The target is a thioesterase from Actinomycetes.

Target sequence: MSPGDQTPDRGTFRCTLQVRWADFDQFGHVNNVKYIEYAQEARILFVRSRFGPFGLGNLPQIVRRVEIDHLRPVLRDSTSVDVEIEVEHVGTTSYQIRQTIFDAAGEICCALRVVMVAYDASTSTAVEIPTGVRHVLEAAHQRAAITDDRPAE

Starting binder: MPDYNEYGVVDADDDPEARKYANAAAEVLRERYPDVTPEFALAGHIIGDSILVFLTLKKGDDDWASSVWLDDISESREAFNAFIARTAELLKRS

A model of the two together, with the target as the first chain:
Amino acid sequence: MSPGDQTPDRGTFRCTLQVRWADFDQFGHVNNVKYIEYAQEARILFVRSRFGPFGLGNLPQIVRRVEIDHLRPVLRDSTSVDVEIEVEHVGTTSYQIRQTIFDAAGEICCALRVVMVAYDASTSTAVEIPTGVRHVLEAAHQRAAITDDRPAE
Amino acid sequence: MPDYNEYGVVDADDDPEARKYANAAAEVLRERYPDVTPEFALAGHIIGDSILVFLTLKKGDDDWASSVWLDDISESREAFNAFIARTAELLKRS
């Protein structure tokens, strides 16, 4: 998979995030905890961008599970990272995404799988994914399956 | 008590400083790239005490987002210009 592809998959969400001077440790590597934070930033942007048209850009949701692989450190020559979000599964109250973090040179540095759960703050319970959000998630999932552009093959 | 999940994402759209810088960035990008209309940025969500400022860029059916921390661009012209340059590179990729 090439992060430099100039024709992004319509199902894949991509964003570019700032890397701050304080994100680096004394060895010039981005601290491992920052990858989780970058992933969270990307999810905020994803939700605002993809669910916002349905009035759900602040959809209450919680993270049920994060799996993370640290593949290559982001080094000081990167002042930004790119994050891709792909939808892998859509359940009734939950959905699973894959997030891939690239350095400024386009090298894959971190890969995550995240399970999100739609949530009602007033009752403190999981809820069914709202219809508009479900349609966005299902369309993104179907598009990824059609392109068959999964890196794990 | 810290919130270790994403519940409680706070809308910062009414923050006057976030809107000021988001609008300024969109204006610079429109001047430099008249063929592309950036959507006005919604002020980003607060993570801890910080505000993300972001722009959504649409090209056909694709969308991209570019973000930066408000604290950095409000305190440094160099950081603001770097954000513009980084966002402009996204516009060139397609």
């Amino acid at each position: 998979m090439s992060p430099g592809d100039q024709t992004p998959d319509r199902g894949t969400f991509r964003c570019t995030l700032q890397v701050r001077w304080a994100d680096f440790d004394q060895f010039g590597h981005v601290n491992n905890v920052k990858y989780i934070e970058y992933a969270q930033e990307a999810r905020i942007l994803f939700v605002r961008s993809r669910f916002g048209p349905f009035g759900l850009g602040n959809l209450p949701q919680i993270v049920r599970r994060v799996e993370i692989d640290h593949l290559r450190p982001v080094l000081r020559d990167s002042t930004s990272v790119d994050v891709e979000i792909e939808v892998e599964h859509v359940g009734t109250t939950s959905y699973q995404i894959r997030q891939t973090i690239f350095d400024a040179a386009g090298e894959i540095c971190c890969a995550l799988r995240v399970v999100m759960v739609a949530y009602d703050a007033s009752t403190s319970t999981a809820v069914e994914i709202p219809t508009g959000v479900r349609h966005v998630l299902e369309a993104a999932h179907q598009r990824a399956a059609i392109t068959d552009d999964r890196p794990a093959e | 008590m810290p919130d270790y999940n994403e519940y409680g994402v706070v809308d910062a759209d009414d923050d006057p400083e976030a809107r000021k810088y988001a609008n300024a960035a969109a204006e610079v990008l429109r001047e430099r790239y008249p063929d592309v209309t950036p959507e006005f940025a919604l002020a980003g969500h607060i993570i801890g005490d910080s505000i993300l400022v972001f722009l959504t860029l649409k090209k056909g059916d694709d969308d991209w987002a570019s973000s930066v921390w408000l604290d950095d661009i409000s305190e440094s012209r160099e950081a603001f210009n770097a954000f513009i340059a980084r966002t402009a590179e996204l516009l060139k990729r397609s």

All structures and binding effects here are model predictions, not experimental findings.

## Mutant 1

What does D11W+S66R+V68Y+R93L do to the starting binder? Predicted binding is far weaker, with no reliable pose. The binder's D11 and R93 originally form salt bridges with the target's R48 and D82. Uncharged replacements cannot do this, which may contribute to the drop.

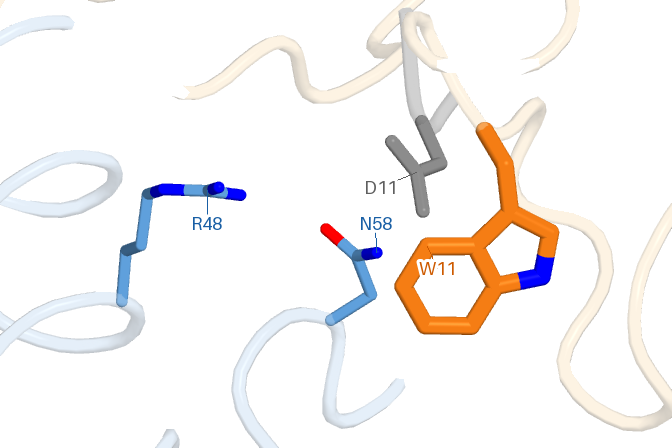
D11W near the target's R48 and N58, with the old side chain gray, the new one orange and target residues blue. In every panel, a dashed line is a polar contact in that particular model; the text goes by what most predictions agree on, which may be fewer bonds.

## Mutant 2

How does E6A+S67Y+V68Q+D72W fare? It is expected to hurt badly, and its placement is uncertain. The acids E6 and D72 that pair with the target's R43 and R20 are gone. A bulky tyrosine may also crowd position 67, whose backbone bonds to target T16.

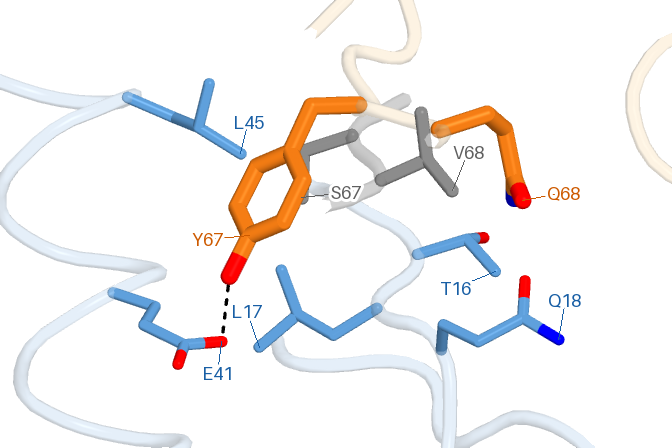
S67Y and V68Q near the target's T16, Q18 and L45.

## Mutant 3

What about I47V+D61S+D62E+S66L? This mutant is far inferior by the score and has no dependable pose. D61S removes a salt bridge to target R10, while leucine adds bulk beside target T16. Neither clearly explains so large a loss.

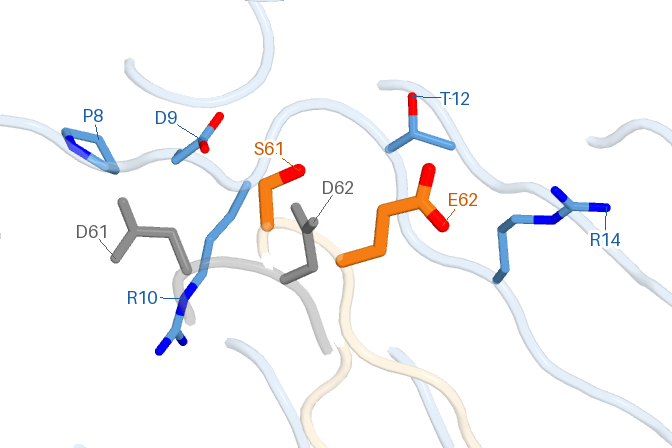
D62E and D61S near the target's P8, D9 and R10.

## Mutant 4

Does L42S+A65F+S67L help? Predicted binding is sharply reduced, and no convincing complex forms. In the starting design, A65 and S67 lie in the binder's fourth strand, which pairs backbone to backbone with the target's R14 and T16. Larger side chains could push the strands apart.

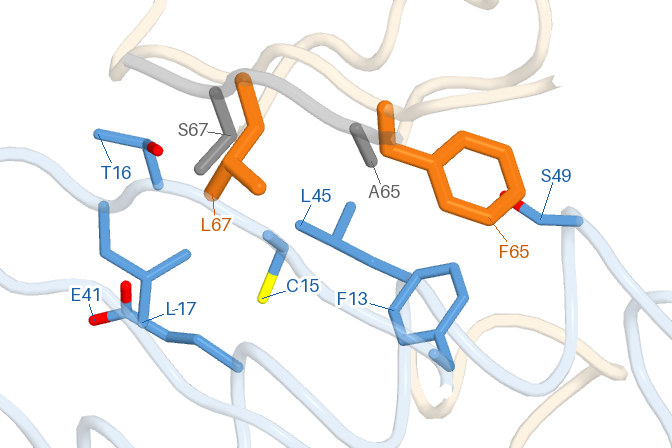
A65F and S67L, laid onto the earlier pose, near the target's F13, T16 and L45.

## Mutant 5

What happens with D3F+T56F+L90K? Predicted binding is stronger, making this the best design so far. On the binder's third strand, F56 trades threonine's hydrogen bond to target S49 for packing against L45, R48 and S49, plausibly because a broad ring covers this helix better.

F3 newly meets the target's Q61 and I62, and K90 swaps packing on T16 for a salt bridge to D82. The pose shifts too, so no single change can claim the gain.

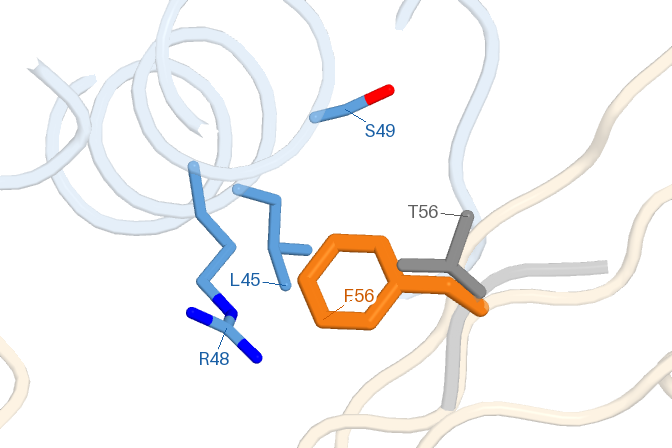
T56F beside the target's L45, R48 and S49.

## Mutant 6

Can D13W+F56D+K58Y build on that? It is predicted to be strongly deleterious. Aspartate 56 only grazes target S49, giving up the ring's packing, while W13 and Y58 offer little contact in return. The binder moves, and its E39 loses a salt bridge to target R48. Uncovering the nonpolar L45 is a plausible cost.

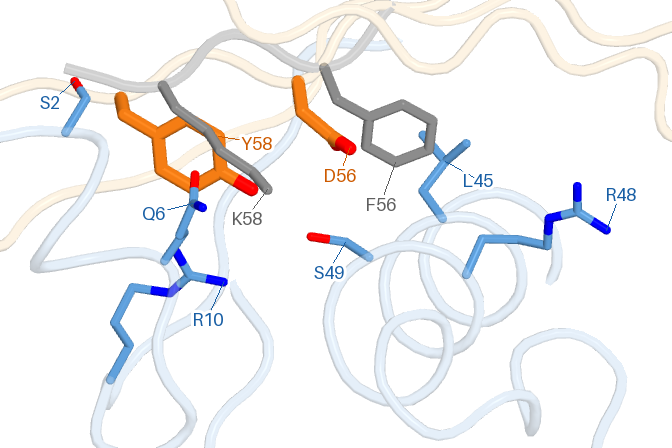
F56D and K58Y near the target's L45, R48 and S49.

## Mutant 7

How does Y4F+Y7F+G8F+F54L compare? Predicted binding is improved, and all four changes carry forward. F4 and F8 now rest on the target's I62 and N58, where their predecessors had no steady contact. F7 goes from brushing N58 to packing on I44, while the smaller L54 lets go of I44 but keeps L45. The binder's N-terminal region probably helps by burying more surface.

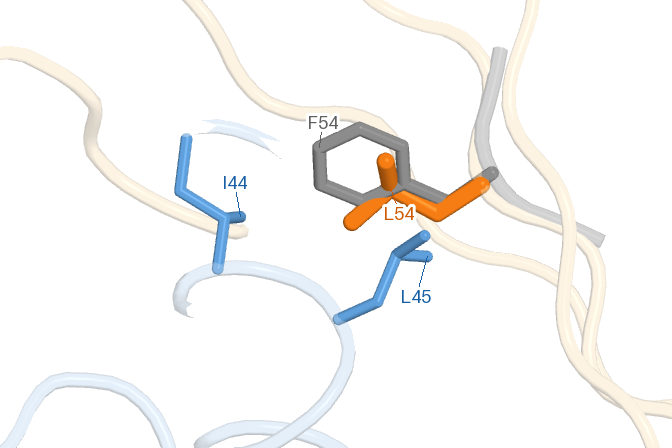
F54L beside the target's I44 and L45.

## Mutant 8

What is the effect of F7R+L54K+S66G? Predicted binding is weaker. R7 loses the ring's contact with target I44, and G66 only skims T16, which serine packed against. K54 still reaches target L45, but brings a charge to a greasy patch that likely prefers leucine.

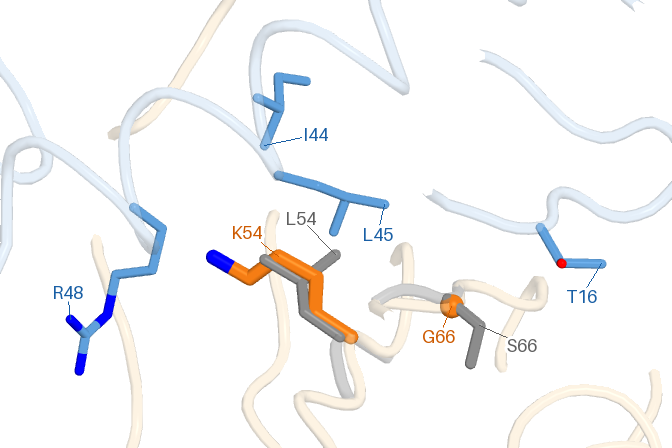
L54K and S66G near the target's T16, I44 and L45.

## Mutant 9

Does P2K+V9L+V68I make a difference? It is predicted to be neutral and is not kept. I68 packs on target Q18 just as valine does, and position 2 stays clear of the interface. L9 loosens valine's contacts with the target's R48 and N58, perhaps offset by new ones from the binder's E39 and F40.

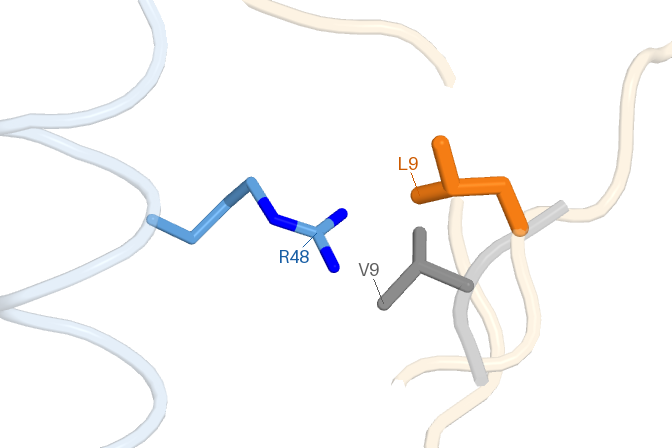
V9L beside the target's R48, with the old binder laid onto the new pose.

## Mutant 10

Where does L52F+S66G+K90L land? Far below the best design so far by the score, with no trustworthy pose. It removes the salt bridge to target D82, strips the side chain touching T16 and adds bulk by E41. Leucine 90 was compatible with the starting pose, so the combination may be the problem.

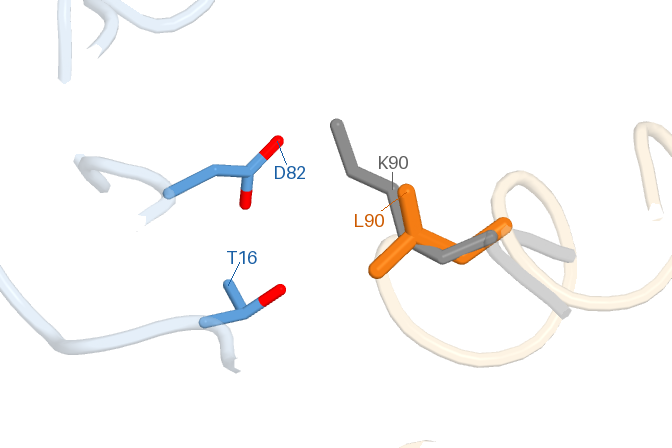
K90L near the target's T16 and D82.

## Mutant 11

And F3L+V9N+L52F+W64I? This set is expected to hurt. L3 gains contact with target I62 and F52 stays on E41, but N9 loses valine's packing on R48. I64 still touches the target's R14 and C15, without tryptophan's hydrogen bond to T16. The binder's S67 and W69 also lose backbone bonds to T16 and Q18, suggesting that the strand pairing frays.

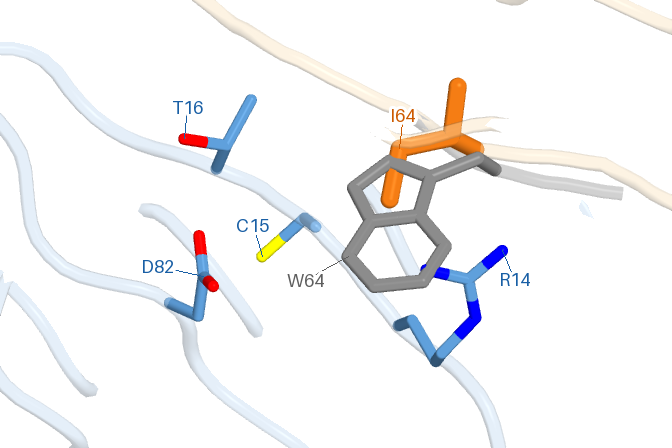
W64I beside the target's R14, C15 and T16.

## Mutant 12

What comes of D63G+A65L+W69M? Predicted binding is much weaker, and the pose is unresolved. All three changes fall on the pairing strand. Glycine removes a salt bridge to target R50 and adds flexibility, methionine replaces the ring lying on R20, and leucine may crowd alanine's spot against F13 and L45.

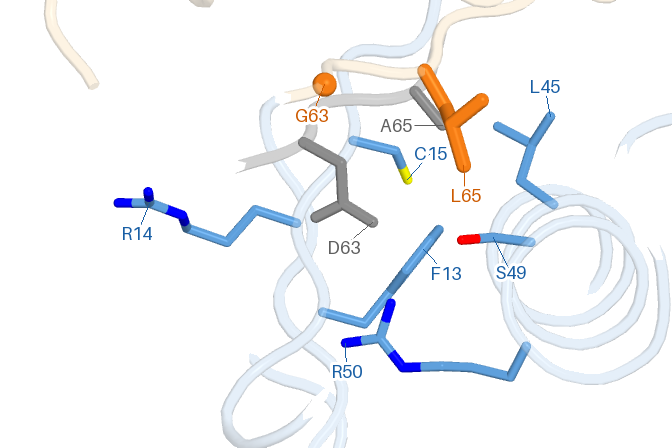
A65L and D63G near the target's F13, L45 and R50.

## Mutant 13

How about V9I+D11S+S66F+V68E? It is predicted to be highly deleterious, leaving no settled pose. Serine cannot replace D11's salt bridge to target R48. The pairing strand also takes on a ring beside target T16 and a charge beside Q18, so the cause is hard to isolate.

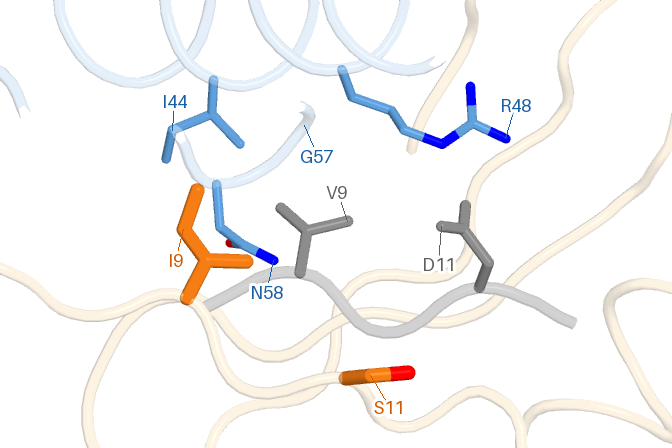
V9I and D11S, laid onto the earlier pose, near the target's R48 and N58.

## Mutant 14

What does P2S+G44K+S74E+K92L bring? It is superior by the score and becomes the best design so far. None of these binder positions touches the target steadily, before or after, so contacts do not explain the gain. An effect on the binder's own fold is possible.

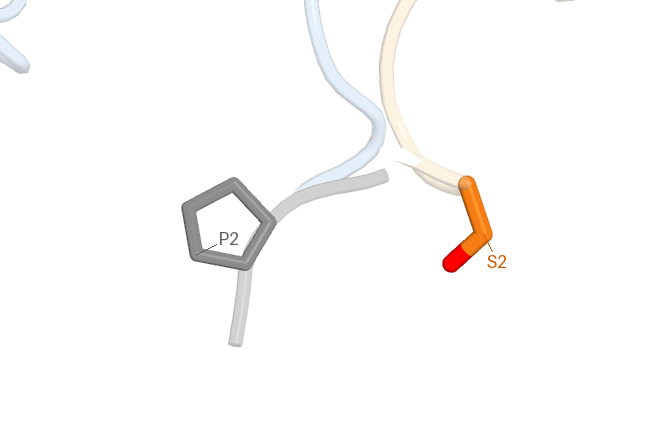
P2S, with the old binder laid onto the new pose and no target residue close enough to draw.

## Mutant 15

How does F8N+W64I+A65Y+V68H do? Predicted binding is reduced, although N8 and H68 form new hydrogen bonds to the target's N58 and Q18. I64 largely leaves the target's R14 and C15. Y65 finds room against F13 and C15 but loses alanine's L45 contact and backbone bond to R14. The binder's D63 also releases target R14 and R50, so this end of the strand appears to lift.

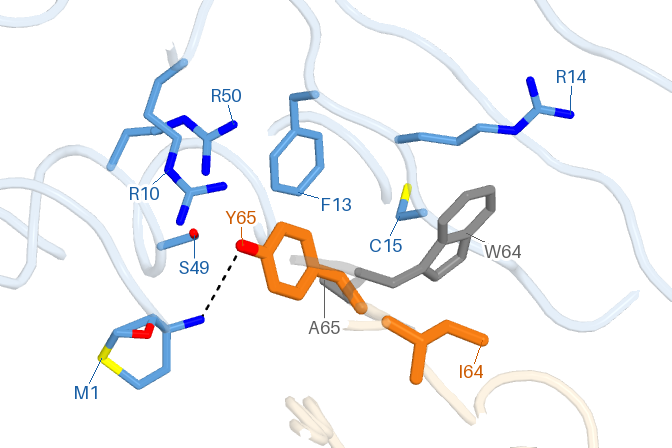
A65Y and W64I near the target's F13, R14 and C15.

## Mutant 16

What follows from F4L+E39I+D61N+K90A? Predicted binding is essentially unchanged, and the mutant is set aside. L4 packs on the target's Y119 and A121 as phenylalanine does, and position 61 remains marginal. Salt bridges from E39 to target R48 and from K90 to target D82 disappear. They may be dispensable, or offset by new contacts such as the binder's L54 on target I44.

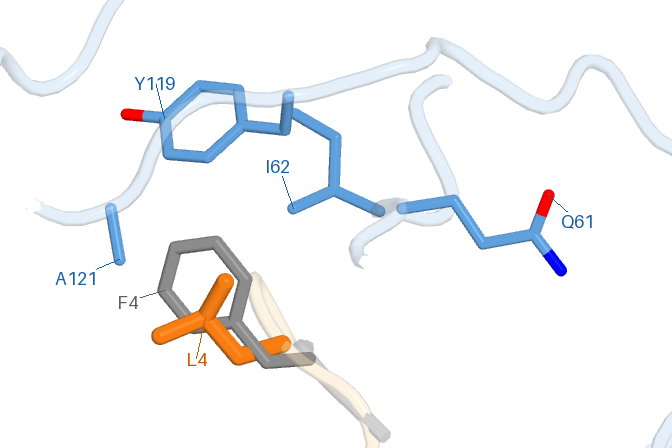
F4L near the target's I62, Y119 and A121.

## What this target wants

The best design overall is mutant 14, which also carries the changes of mutants 5 and 7. Its predicted binding is far stronger than that of the starting binder, and its modelled interface is confident.

Final binder: MSFFNEFFVVDADDDPEARKYANAAAEVLRERYPDVTPEFALAKHIIGDSILVLLFLKKGDDDWASSVWLDDIEESREAFNAFIARTAEKLLRS

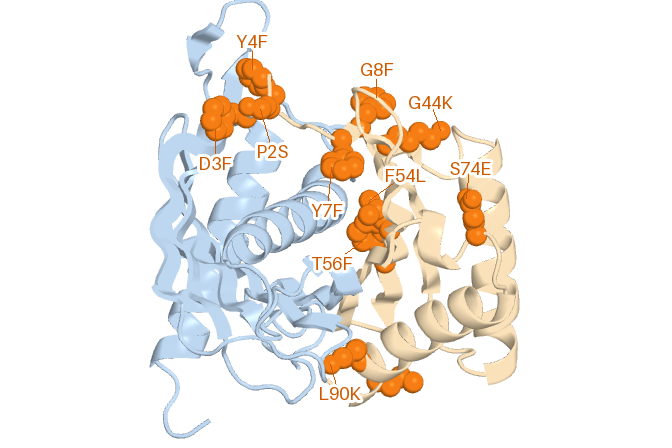
The final complex, with the target pale blue, the binder pale orange and side chains that differ from the start as orange spheres.

The predictions favor an intact strand at binder positions 63 to 69, paired with the target's R14, T16 and Q18. That means keeping W64 and W69, small side chains at 65 to 67, and valine or isoleucine at 68.

They also favor nonpolar cover for the target's helix around I44, L45 and R48, supplied by the binder's F7, V9, L54 and F56. Toward the N-terminus, F3 and F8 cover the target's I62 and N58, while phenylalanine or leucine at 4 suits Y119 and A121.

The binder's acids D11, D63 and D72 complement the target's R48, R50 and R20, whereas the salt bridges from E39 and K90 look more negotiable. Avoid charges at binder positions 7, 54 and 56, bulk at 65 to 67, and the loss of D11 or W64. Because changes always came in groups, these preferences are inferences about individual positions.